Antibody Fv variants against the Streptococcus protein STRMA_0193

The target is the UPF0298 protein STRMA_0193 from Streptococcus.

Target sequence: MKTQKRLGLAVYLYYNRDARKLNKYGEILYHSRRMRYLIIYLNQEQSEEVINEIKHLKFVKEVLPSYLDDIDQNFVGNLTR

Starting Fv, numbered sequentially along each chain: VH: QVQLVQSGAEVKKPGASVKVSCKGSGYTSSMDLYHWVRQAPGQRLEWIGEIFVKDGEAKYNQKFKGRVTLTVDISASTAYMELSSLRSEDTAVYYCARHYLLKHFLVAFEIWGQGTLVTVSS VL: DVVMTQSPLSLPVTPGEPASISCRSSQSLVRSSGNTYLNWYLQKPGQSPQLLINGASNRASGVPDRFSGSGSGTDFTLKISRVEAEDVGVYYCMQGTQPPYTFGQGTKVEIK

Here is the predicted structure of the unmutated complex.
Amino acid sequence: MKTQKRLGLAVYLYYNRDARKLNKYGEILYHSRRMRYLIIYLNQEQSEEVINEIKHLKFVKEVLPSYLDDIDQNFVGNLTR
Amino acid sequence: QVQLVQSGAEVKKPGASVKVSCKGSGYTSSMDLYHWVRQAPGQRLEWIGEIFVKDGEAKYNQKFKGRVTLTVDISASTAYMELSSLRSEDTAVYYCARHYLLKHFLVAFEIWGQGTLVTVSS
Amino acid sequence: DVVMTQSPLSLPVTPGEPASISCRSSQSLVRSSGNTYLNWYLQKPGQSPQLLINGASNRASGVPDRFSGSGSGTDFTLKISRVEAEDVGVYYCMQGTQPPYTFGQGTKVEIK
């Protein structure tokens, strides 16, 4: 059994149509069309260099770290907030 | 243990509406989705829609768009599915399920409610 | 919509024998990331579905290792190396690549 910290990024866009351009950075887990953001799980651990590259894309409005859960991969347990 | 407990069985007439609740106990996270899935007698499972806890945004199977509304009450840890303009073919067991977005980045429904039988008959 | 087709639809088995269930999708379930969006569920009699396999081959927590999943692209297989009485129920494959998420017809596994 192992515990992994995982980091998703919330990437805010000016337009929904640009979402697919982020596929090369990681797995798009969720796309909010109403709020125009993506939750992206990076191909590698969070990297300042990758985040800075995404921030500088002209179609990206803002990049924020998303909430991370530290959950046992072999078990769905109770996590109290 | 995480559990999803749904409201009880309902009997409705055609044209009515039904609202099914799904209360989660244990962990709640804004990065999770509630999904709704139904199963008519002897039929395959059919996805109705999803709602993201973080922003309350719902997405629907187009088959049900216009008749279904998904909502979530974060303070009560409860998701709701309302289906209107009921027809006899809407008779089914309705399930809620949790999808932990960041734990499994594939669309996997790890925890299911016990199901709510909705019967639509004259 | 992505169409999911299972075979067989009915699978009588003798306890201790292997079982194999096929699932085919009308479109590739592999995203550009290389991840495969194919899941398997078991619905035991009178119960809610339970997740068995995610990502074509990854067993969910608590699932015995007699269950294994394989395949890629559009053709997938769930195998039970030695069927036990508790394994009876209806098995469903599901695609998660794009909404609406869709399920196969189900394969009813029962003791003969």
């Amino acid at each position: 059994m192992k515990t992994q910290k995982r980091l998703g990024l919330a990437v805010y866009l000016y337009y929904n149509r640009d979402a697919r351009k982020l596929n090369k950075y990681g797995e798009i887990l969720y796309h909010s069309r109403r709020m125009r953001y993506l939750i992206i799980y990076l191909n590698q651990e969070q990297s300042e260099e990758v985040i800075n590259e995404i921030k500088h894309l002209k179609f990206v409005k803002e990049v924020l770290p998303s909430y991370l859960d530290d959950i046992d991969q072999n078990f769905v347990g109770n996590l109290t907030r | 243990q995480v559990q999803l407990v749904q409201s009880g069985a309902e009997v409705k007439k055609p044209g009515a509406s039904v609202k099914v609740s799904c209360k989660g106990s244990g962990y709640t996270s804004s990065m999770d989705l509630y999904h709704w899935v139904r199963q008519a007698p002897g039929q395959r499972l059919e996805w109705i829609g999803e709602i993201f806890v973080k922003d309350g945004e719902a997405k629907y199977n187009q088959k049900f768009k216009g008749r279904v509304t998904l909502t979530v009450d974060i303070s009560a840890s409860t998701a709701y599915m309302e289906l209107s303009s009921l027809r006899s073919e809407d008779t089914a067991v309705y399930y809620c399920a949790r999808h932990y977005l960041l734990k499994h980045f594939l669309v996997a429904f790890e925890i299911w409610g016990q199901g709510t039988l909705v019967t639509v008959s004259s | 919509d992505v169409v999911m087709t299972q075979s067989p639809l009915s699978l009588p088995v003798t306890p201790g024998e292997p079982a194999s269930i096929s699932c085919r999708s009308s479109q590739s379930l592999v995203r550009s990331s290389g991840n495969t969006y194919l899941n398997w569920y078991l619905q035991k009699p009178g119960q809610s579905p339970q997740l068995l396999i995610n990502g074509a081959s990854n067993r969910a927590s608590g699932v015995p290792d007699r269950f294994s999943g394989s395949g890629s692209g559009t053709d997938f297989t769930l195998k039970i190396s030695r069927v036990e009485a508790e394994d009876v129920g209806v098995y469903y494959c599901m695609q998660g690549t794009q909404p609406p998420y869709t399920f196969g017809q189900g394969t009813k596994v029962e003791i003969k």

All structures and outcomes here are computed predictions, and none has been tested experimentally.

With the starting Fv as the baseline, VH Phe105→Pro in CDR-H3 seems not to matter for predicted binding. Proline rests against the same target strand residues as phenylalanine, Leu29 and Tyr41, suggesting that this patch does not require an aromatic ring. The Fv shifts, and VH Phe52 and VH Asp55 gain packing against target Tyr37, but the edit is not kept.

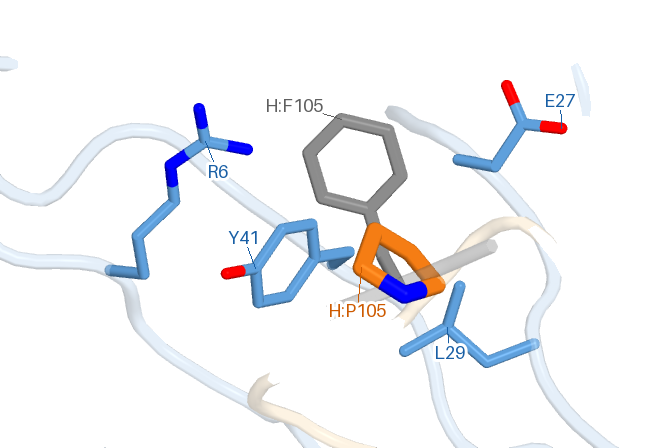
VH Phe105→Pro, with the old side chain in gray, the new one in orange, and target Arg6, Glu27, Leu29 and Tyr41 in blue. Throughout, dashed lines are the polar contacts of just the one model drawn; the description keeps to bonds found in a majority of the models.

For VH His104→Trp, the predicted call is no difference. This CDR-H3 histidine has no consistent partner, whereas tryptophan lies against target Arg6 in an altered pose. The added contact brings no evident benefit, and histidine stays.

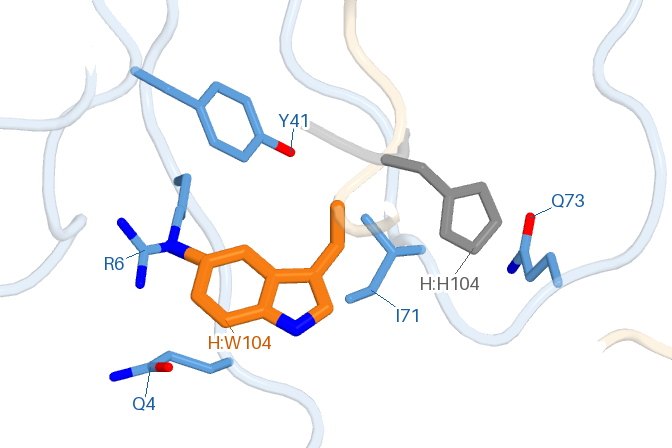
VH His104→Trp near target Gln4, Arg6 and Tyr41.

Binding under VH Lys59→Gly, VL Arg31→Leu and VL Tyr37→Asp is predicted to be impaired. In the baseline, VH Lys59 lies against target Tyr30 and hydrogen-bonds to the backbone of target His31, while VL Arg31 forms a salt bridge and VL Tyr37 a hydrogen bond with target Glu27. The variant cannot be placed reliably. Removing a positive charge and adding a negative one beside that glutamate is plausibly costly, though no edit is isolated.

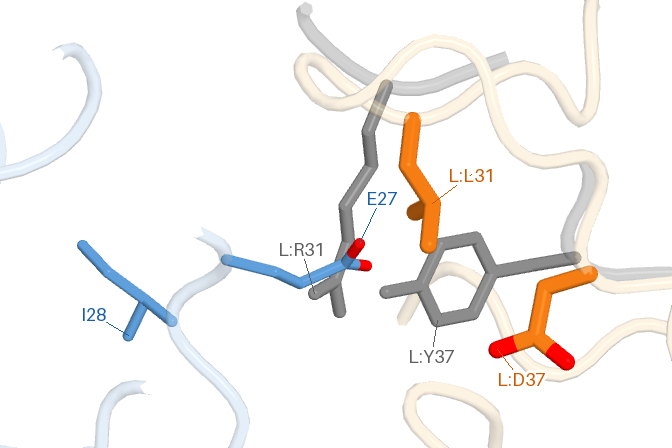
VL Arg31→Leu and VL Tyr37→Asp beside target Glu27 and Ile28.

The combination of VH Leu33→Phe, Lys103→Arg and His104→Phe seems to leave modelled binding unchanged. VH Phe33 meets target Tyr30 as leucine does, and VH Phe104 only grazes target Tyr41. Where lysine makes marginal contact, VH Arg103 packs against target Ile71 and Phe75 and hydrogen-bonds to the backbone of target Asp72. The shifted pose also adds a salt bridge between VH Glu57 and target Arg34, but costs VH Lys59 its packing on target Tyr30. The baseline stands.

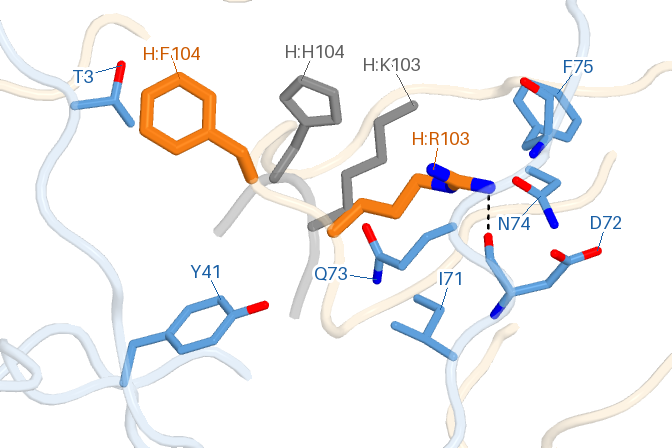
VH Lys103→Arg and His104→Phe with target Tyr41, Ile71, Asp72 and Phe75.

For VH Lys103→Ile, His104→Pro and Val107→Ile, the predicted call is far worse. None of the original residues holds the target firmly, and the variant has no dependable pose, so contacts do not explain the loss. A change in the shape of CDR-H3 is one possibility.

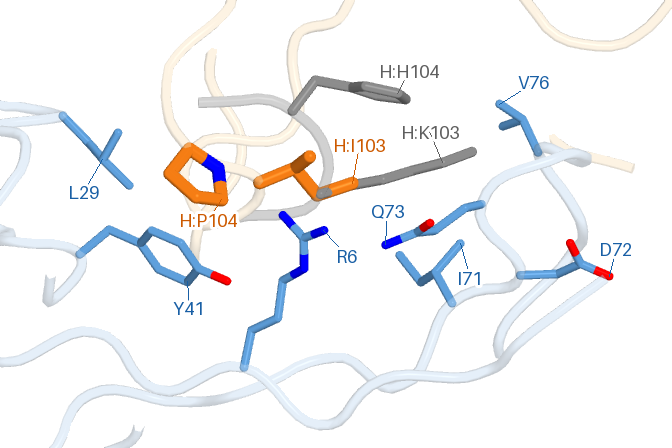
VH Lys103→Ile and His104→Pro, overlaid on the baseline pose near target Arg6, Tyr41 and Asp72.

Binding under VH His99→Phe is predicted to be severely impaired. The histidine has no lasting target contact, yet without it the Fv finds no well-defined placement. It may support CDR-H3 through polar interactions that phenylalanine cannot make.

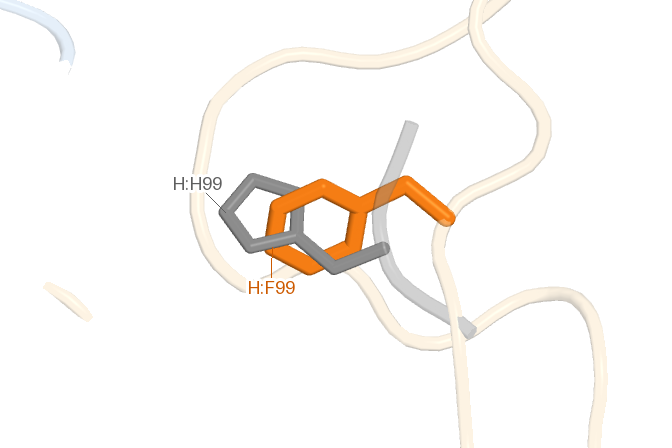
VH His99→Phe, overlaid on the baseline pose, with no target residue close enough to draw.

VL Arg31→Tyr seems to hurt predicted binding badly. This CDR-L1 arginine pairs with target Glu27 and hydrogen-bonds to the backbone of target Ile28; with tyrosine, the pose becomes uncertain. A neutral ring presumably cannot replace a long, charged side chain that reaches both partners.

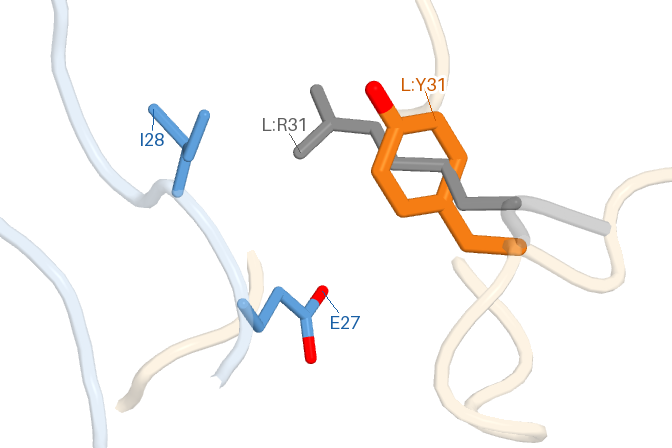
VL Arg31→Tyr beside target Glu27 and Ile28.

For VH Thr28→Tyr in CDR-H1, the computed call is no difference. Threonine only brushes target Leu79 and Arg81, and tyrosine finds no regular partner as the Fv shifts. The position appears peripheral, and threonine stays.

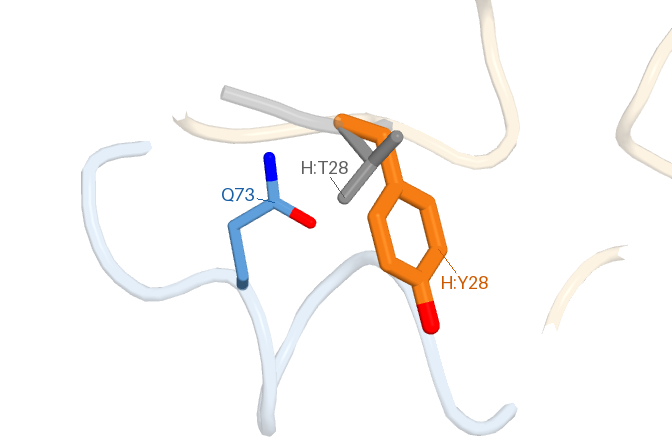
VH Thr28→Tyr near target Gln73, with the baseline overlaid on the variant's pose.

Binding under VH Lys59→Tyr, VL Arg31→His and VL Asn35→Lys is expected to be greatly impaired. No reliable pose emerges. The edits replace the lysine beside target Tyr30 and two partners of target Glu27, the arginine and the hydrogen-bonding asparagine. The new VL lysine apparently fails to compensate, although the three effects cannot be separated.

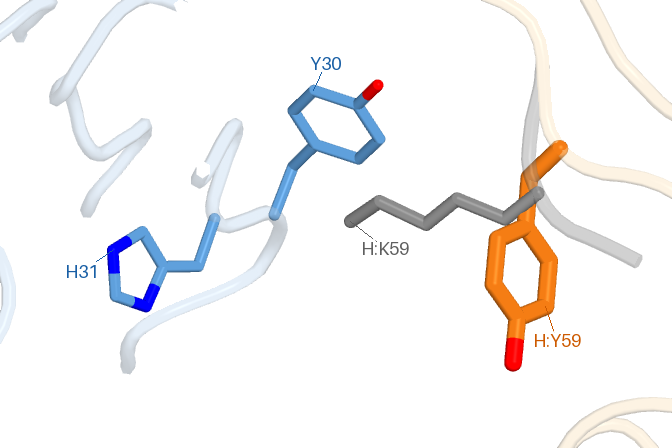
VH Lys59→Tyr beside target Tyr30 and His31.

VH Ser30→Thr seems to have no bearing on predicted binding. The pose moves, but neither small hydroxyl side chain engages the target consistently from this CDR-H1 position. The edit is not retained.

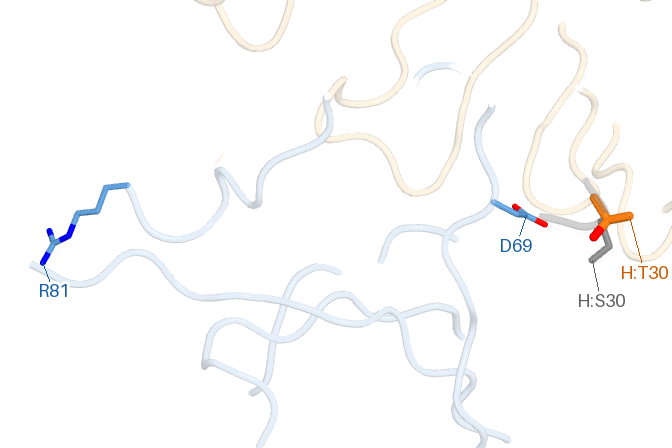
VH Ser30→Thr near target Asp69 and Arg81.

For VH Leu101→Phe, VH Ile111→Glu and VL Ser32→Asp, the predicted call is much worse. In the baseline, VH Leu101 sits on the hydrophobic patch of target Leu29, Tyr30 and Ile39, VH Ile111 has no stable target contact, and VL Ser32 skims target Asn23. The variant's placement is unresolved. Phenylalanine may crowd the patch, but either new negative charge could also be responsible.

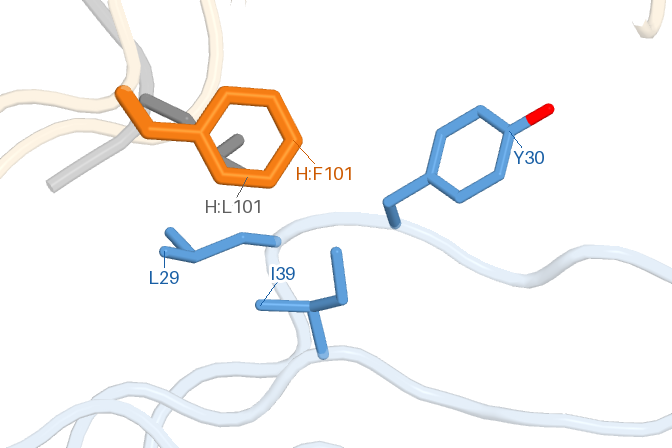
VH Leu101→Phe with target Leu29, Tyr30 and Ile39.

Binding under VH Ser29→Gln in CDR-H1 is predicted to be preserved. Serine scarcely reaches target Asp69, while the longer glutamine rests on target Ile71. The Fv moves and gains some packing elsewhere, without enough benefit to replace the baseline.

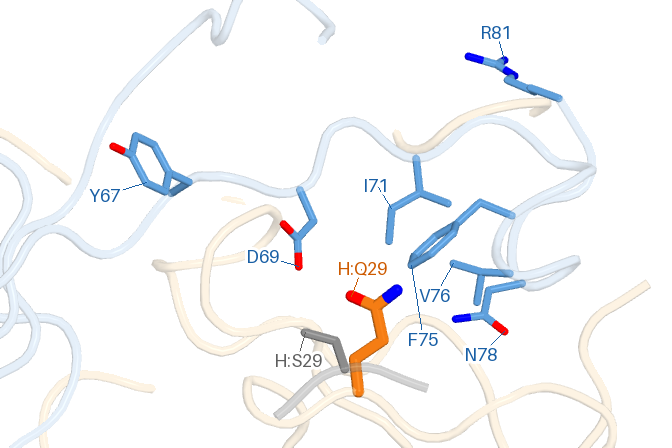
VH Ser29→Gln near target Asp69, Ile71 and Phe75.

Together, VH Tyr27→Ile, Asp55→Tyr and Glu57→Asp seem to hurt modelled binding. VH Tyr27 hardly meets the target, but in CDR-H2, VH Asp55 hydrogen-bonds to target Ser32 and Tyr37, and VH Glu57 to target Ser32 and the backbone of target Arg33 and Arg34. Removing one carboxylate and shortening the other's reach may disrupt this network, though the variant offers no trustworthy pose to confirm it.

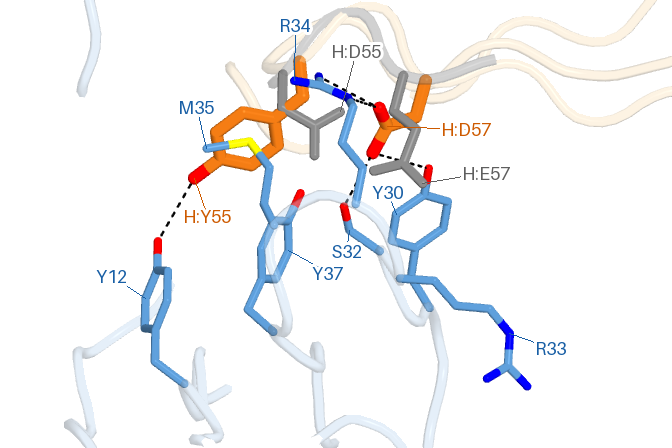
VH Asp55→Tyr and Glu57→Asp with target Ser32, Arg33, Arg34 and Tyr37.

For VH Tyr100→His in CDR-H3, the predicted call is better, and this variant becomes the baseline. Neither residue contacts the target steadily, so the effect is probably indirect. The Fv settles differently: VH Phe52 gains packing against target Tyr37 and Ile39, and VH Lys54 hydrogen-bonds to target Tyr12, while VL Tyr37 loses its packing on target Glu27. The smaller ring may allow CDR-H2 to sit more snugly on the target's strands.

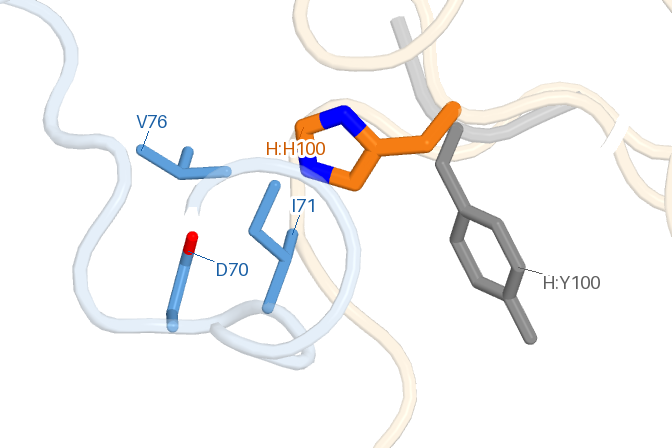
VH Tyr100→His near target Asp70, Ile71 and Val76.

Binding under VL Arg31→Gly is predicted to be impaired. Glycine loses both the salt bridge to target Glu27 and the hydrogen bond to the backbone of target Ile28. As the pose shifts, the bond between VH Lys54 and target Tyr12 also disappears. With both glycine and tyrosine faring worse, arginine's charge and hydrogen bonding appear to be what counts, and it stays.

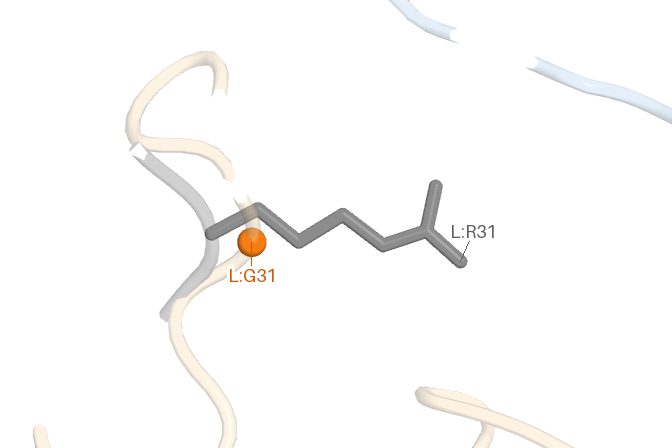
VL Arg31→Gly, with the baseline overlaid on the variant's pose and no target residue within drawing range.

VH Phe105→Pro, now made alongside VH His100, seems to help predicted binding and is carried forward. Proline keeps the packing against target Leu29 and Tyr41 and trades target Glu27 for Leu79. A more hydrophobic set of neighbours, or a stiffer loop, could account for the gain. The same edit is neutral in the starting Fv, so its value appears to depend on the residue at VH position 100.

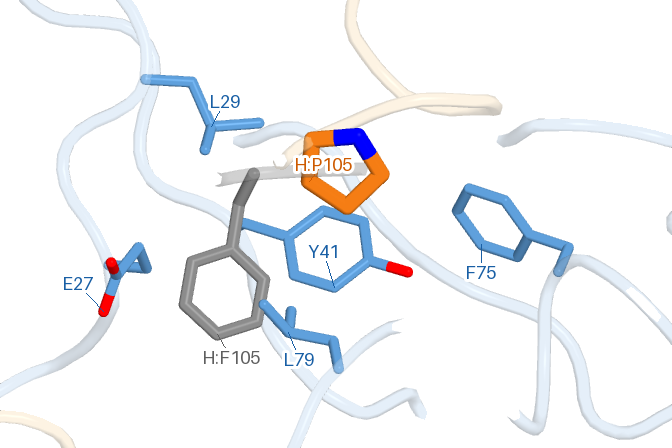
VH Phe105→Pro with target Glu27, Leu29, Tyr41 and Leu79.

For VL Pro99→Leu in CDR-L3, the computed call is no difference. Neither side chain has a consistent target partner. VH His100 and VH Leu102 lose the packing against target Leu68 that they have in the current baseline, at no evident cost. Proline is retained.

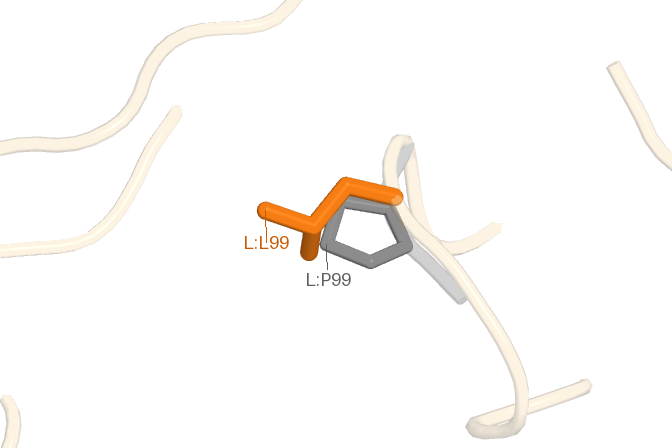
VL Pro99→Leu, with the baseline overlaid on the variant's pose and no target residue near enough to show.

Binding under VH Lys54→Arg, Gly56→Leu and Lys59→Thr is predicted to be improved, and all three CDR-H2 edits are kept. VH Arg54 preserves lysine's hydrogen bond to target Tyr12 and its packing on target Tyr37, though not on Ile39. VH Leu56 and Thr59 make no persistent contact, so the links from VH Lys59 to target Tyr30 and His31 are lost. In the shifted pose, VH Asp55 packs against and hydrogen-bonds to target Tyr30 as VH Leu33 and Glu57 release it, and VH Leu102 reaches target Leu7. The gain may come from this rearrangement and cannot be assigned to one edit.

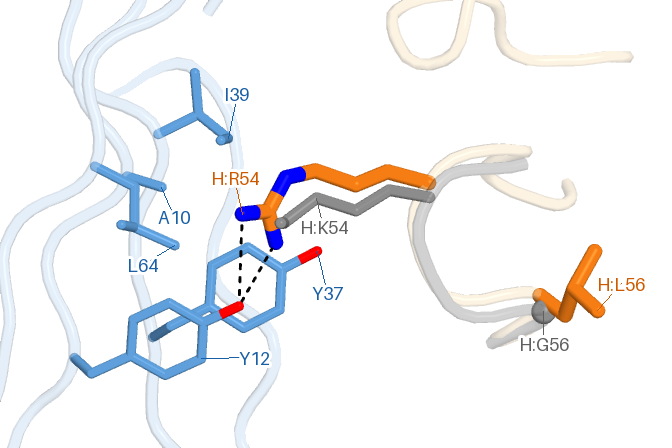
VH Lys54→Arg and Gly56→Leu with target Tyr12, Tyr37 and Ile39.

The best design overall carries VH Lys54→Arg, Gly56→Leu, Lys59→Thr, Tyr100→His and Phe105→Pro, with VL unchanged. It is predicted to bind far better than the starting Fv, and its interface is modelled with confidence.

Final Fv: VH: QVQLVQSGAEVKKPGASVKVSCKGSGYTSSMDLYHWVRQAPGQRLEWIGEIFVRDLEATYNQKFKGRVTLTVDISASTAYMELSSLRSEDTAVYYCARHHLLKHPLVAFEIWGQGTLVTVSS VL: DVVMTQSPLSLPVTPGEPASISCRSSQSLVRSSGNTYLNWYLQKPGQSPQLLINGASNRASGVPDRFSGSGSGTDFTLKISRVEAEDVGVYYCMQGTQPPYTFGQGTKVEIK

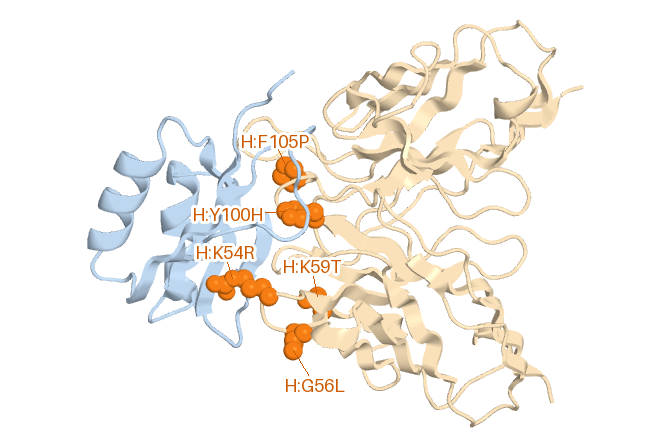
The final complex, with the target in pale blue, the Fv in pale orange and side chains that differ from the start as orange spheres.

The predictions favor a binder that covers the target's hydrophobic strand surface and flanks it with polar contacts. In CDR-H3, compact nonpolar side chains suit this surface: VH Leu101 lies on target Leu29 and Ile39, VH Leu102 on target Leu7, Gly8 and Leu68, and VH Pro105 on target Leu29 and Tyr41. Histidines are favored at VH positions 99 and 100, probably for indirect reasons.

On one flank, target Glu27 calls for arginine at VL position 31, supported by hydrogen bonds from VL Ser33, Asn35 and Tyr37. On the other, the favored CDR-H2 places aromatic VH Phe52 on target Tyr30 and Ile39, offers target Tyr12 a long hydrogen-bond donor at VH position 54, and presents the carboxylates of VH Asp55 and Glu57 to target Tyr30, Tyr37 and Ser32.

The predictions argue against replacing VL Arg31 or putting phenylalanine at VH position 99. Combined edits also suggest caution, less conclusively, about enlarging VH Leu101, altering the CDR-H2 acids or placing proline at VH position 104. The larger side chains tried at VH positions 28 to 30, like tryptophan at VH position 104, bring no predicted advantage.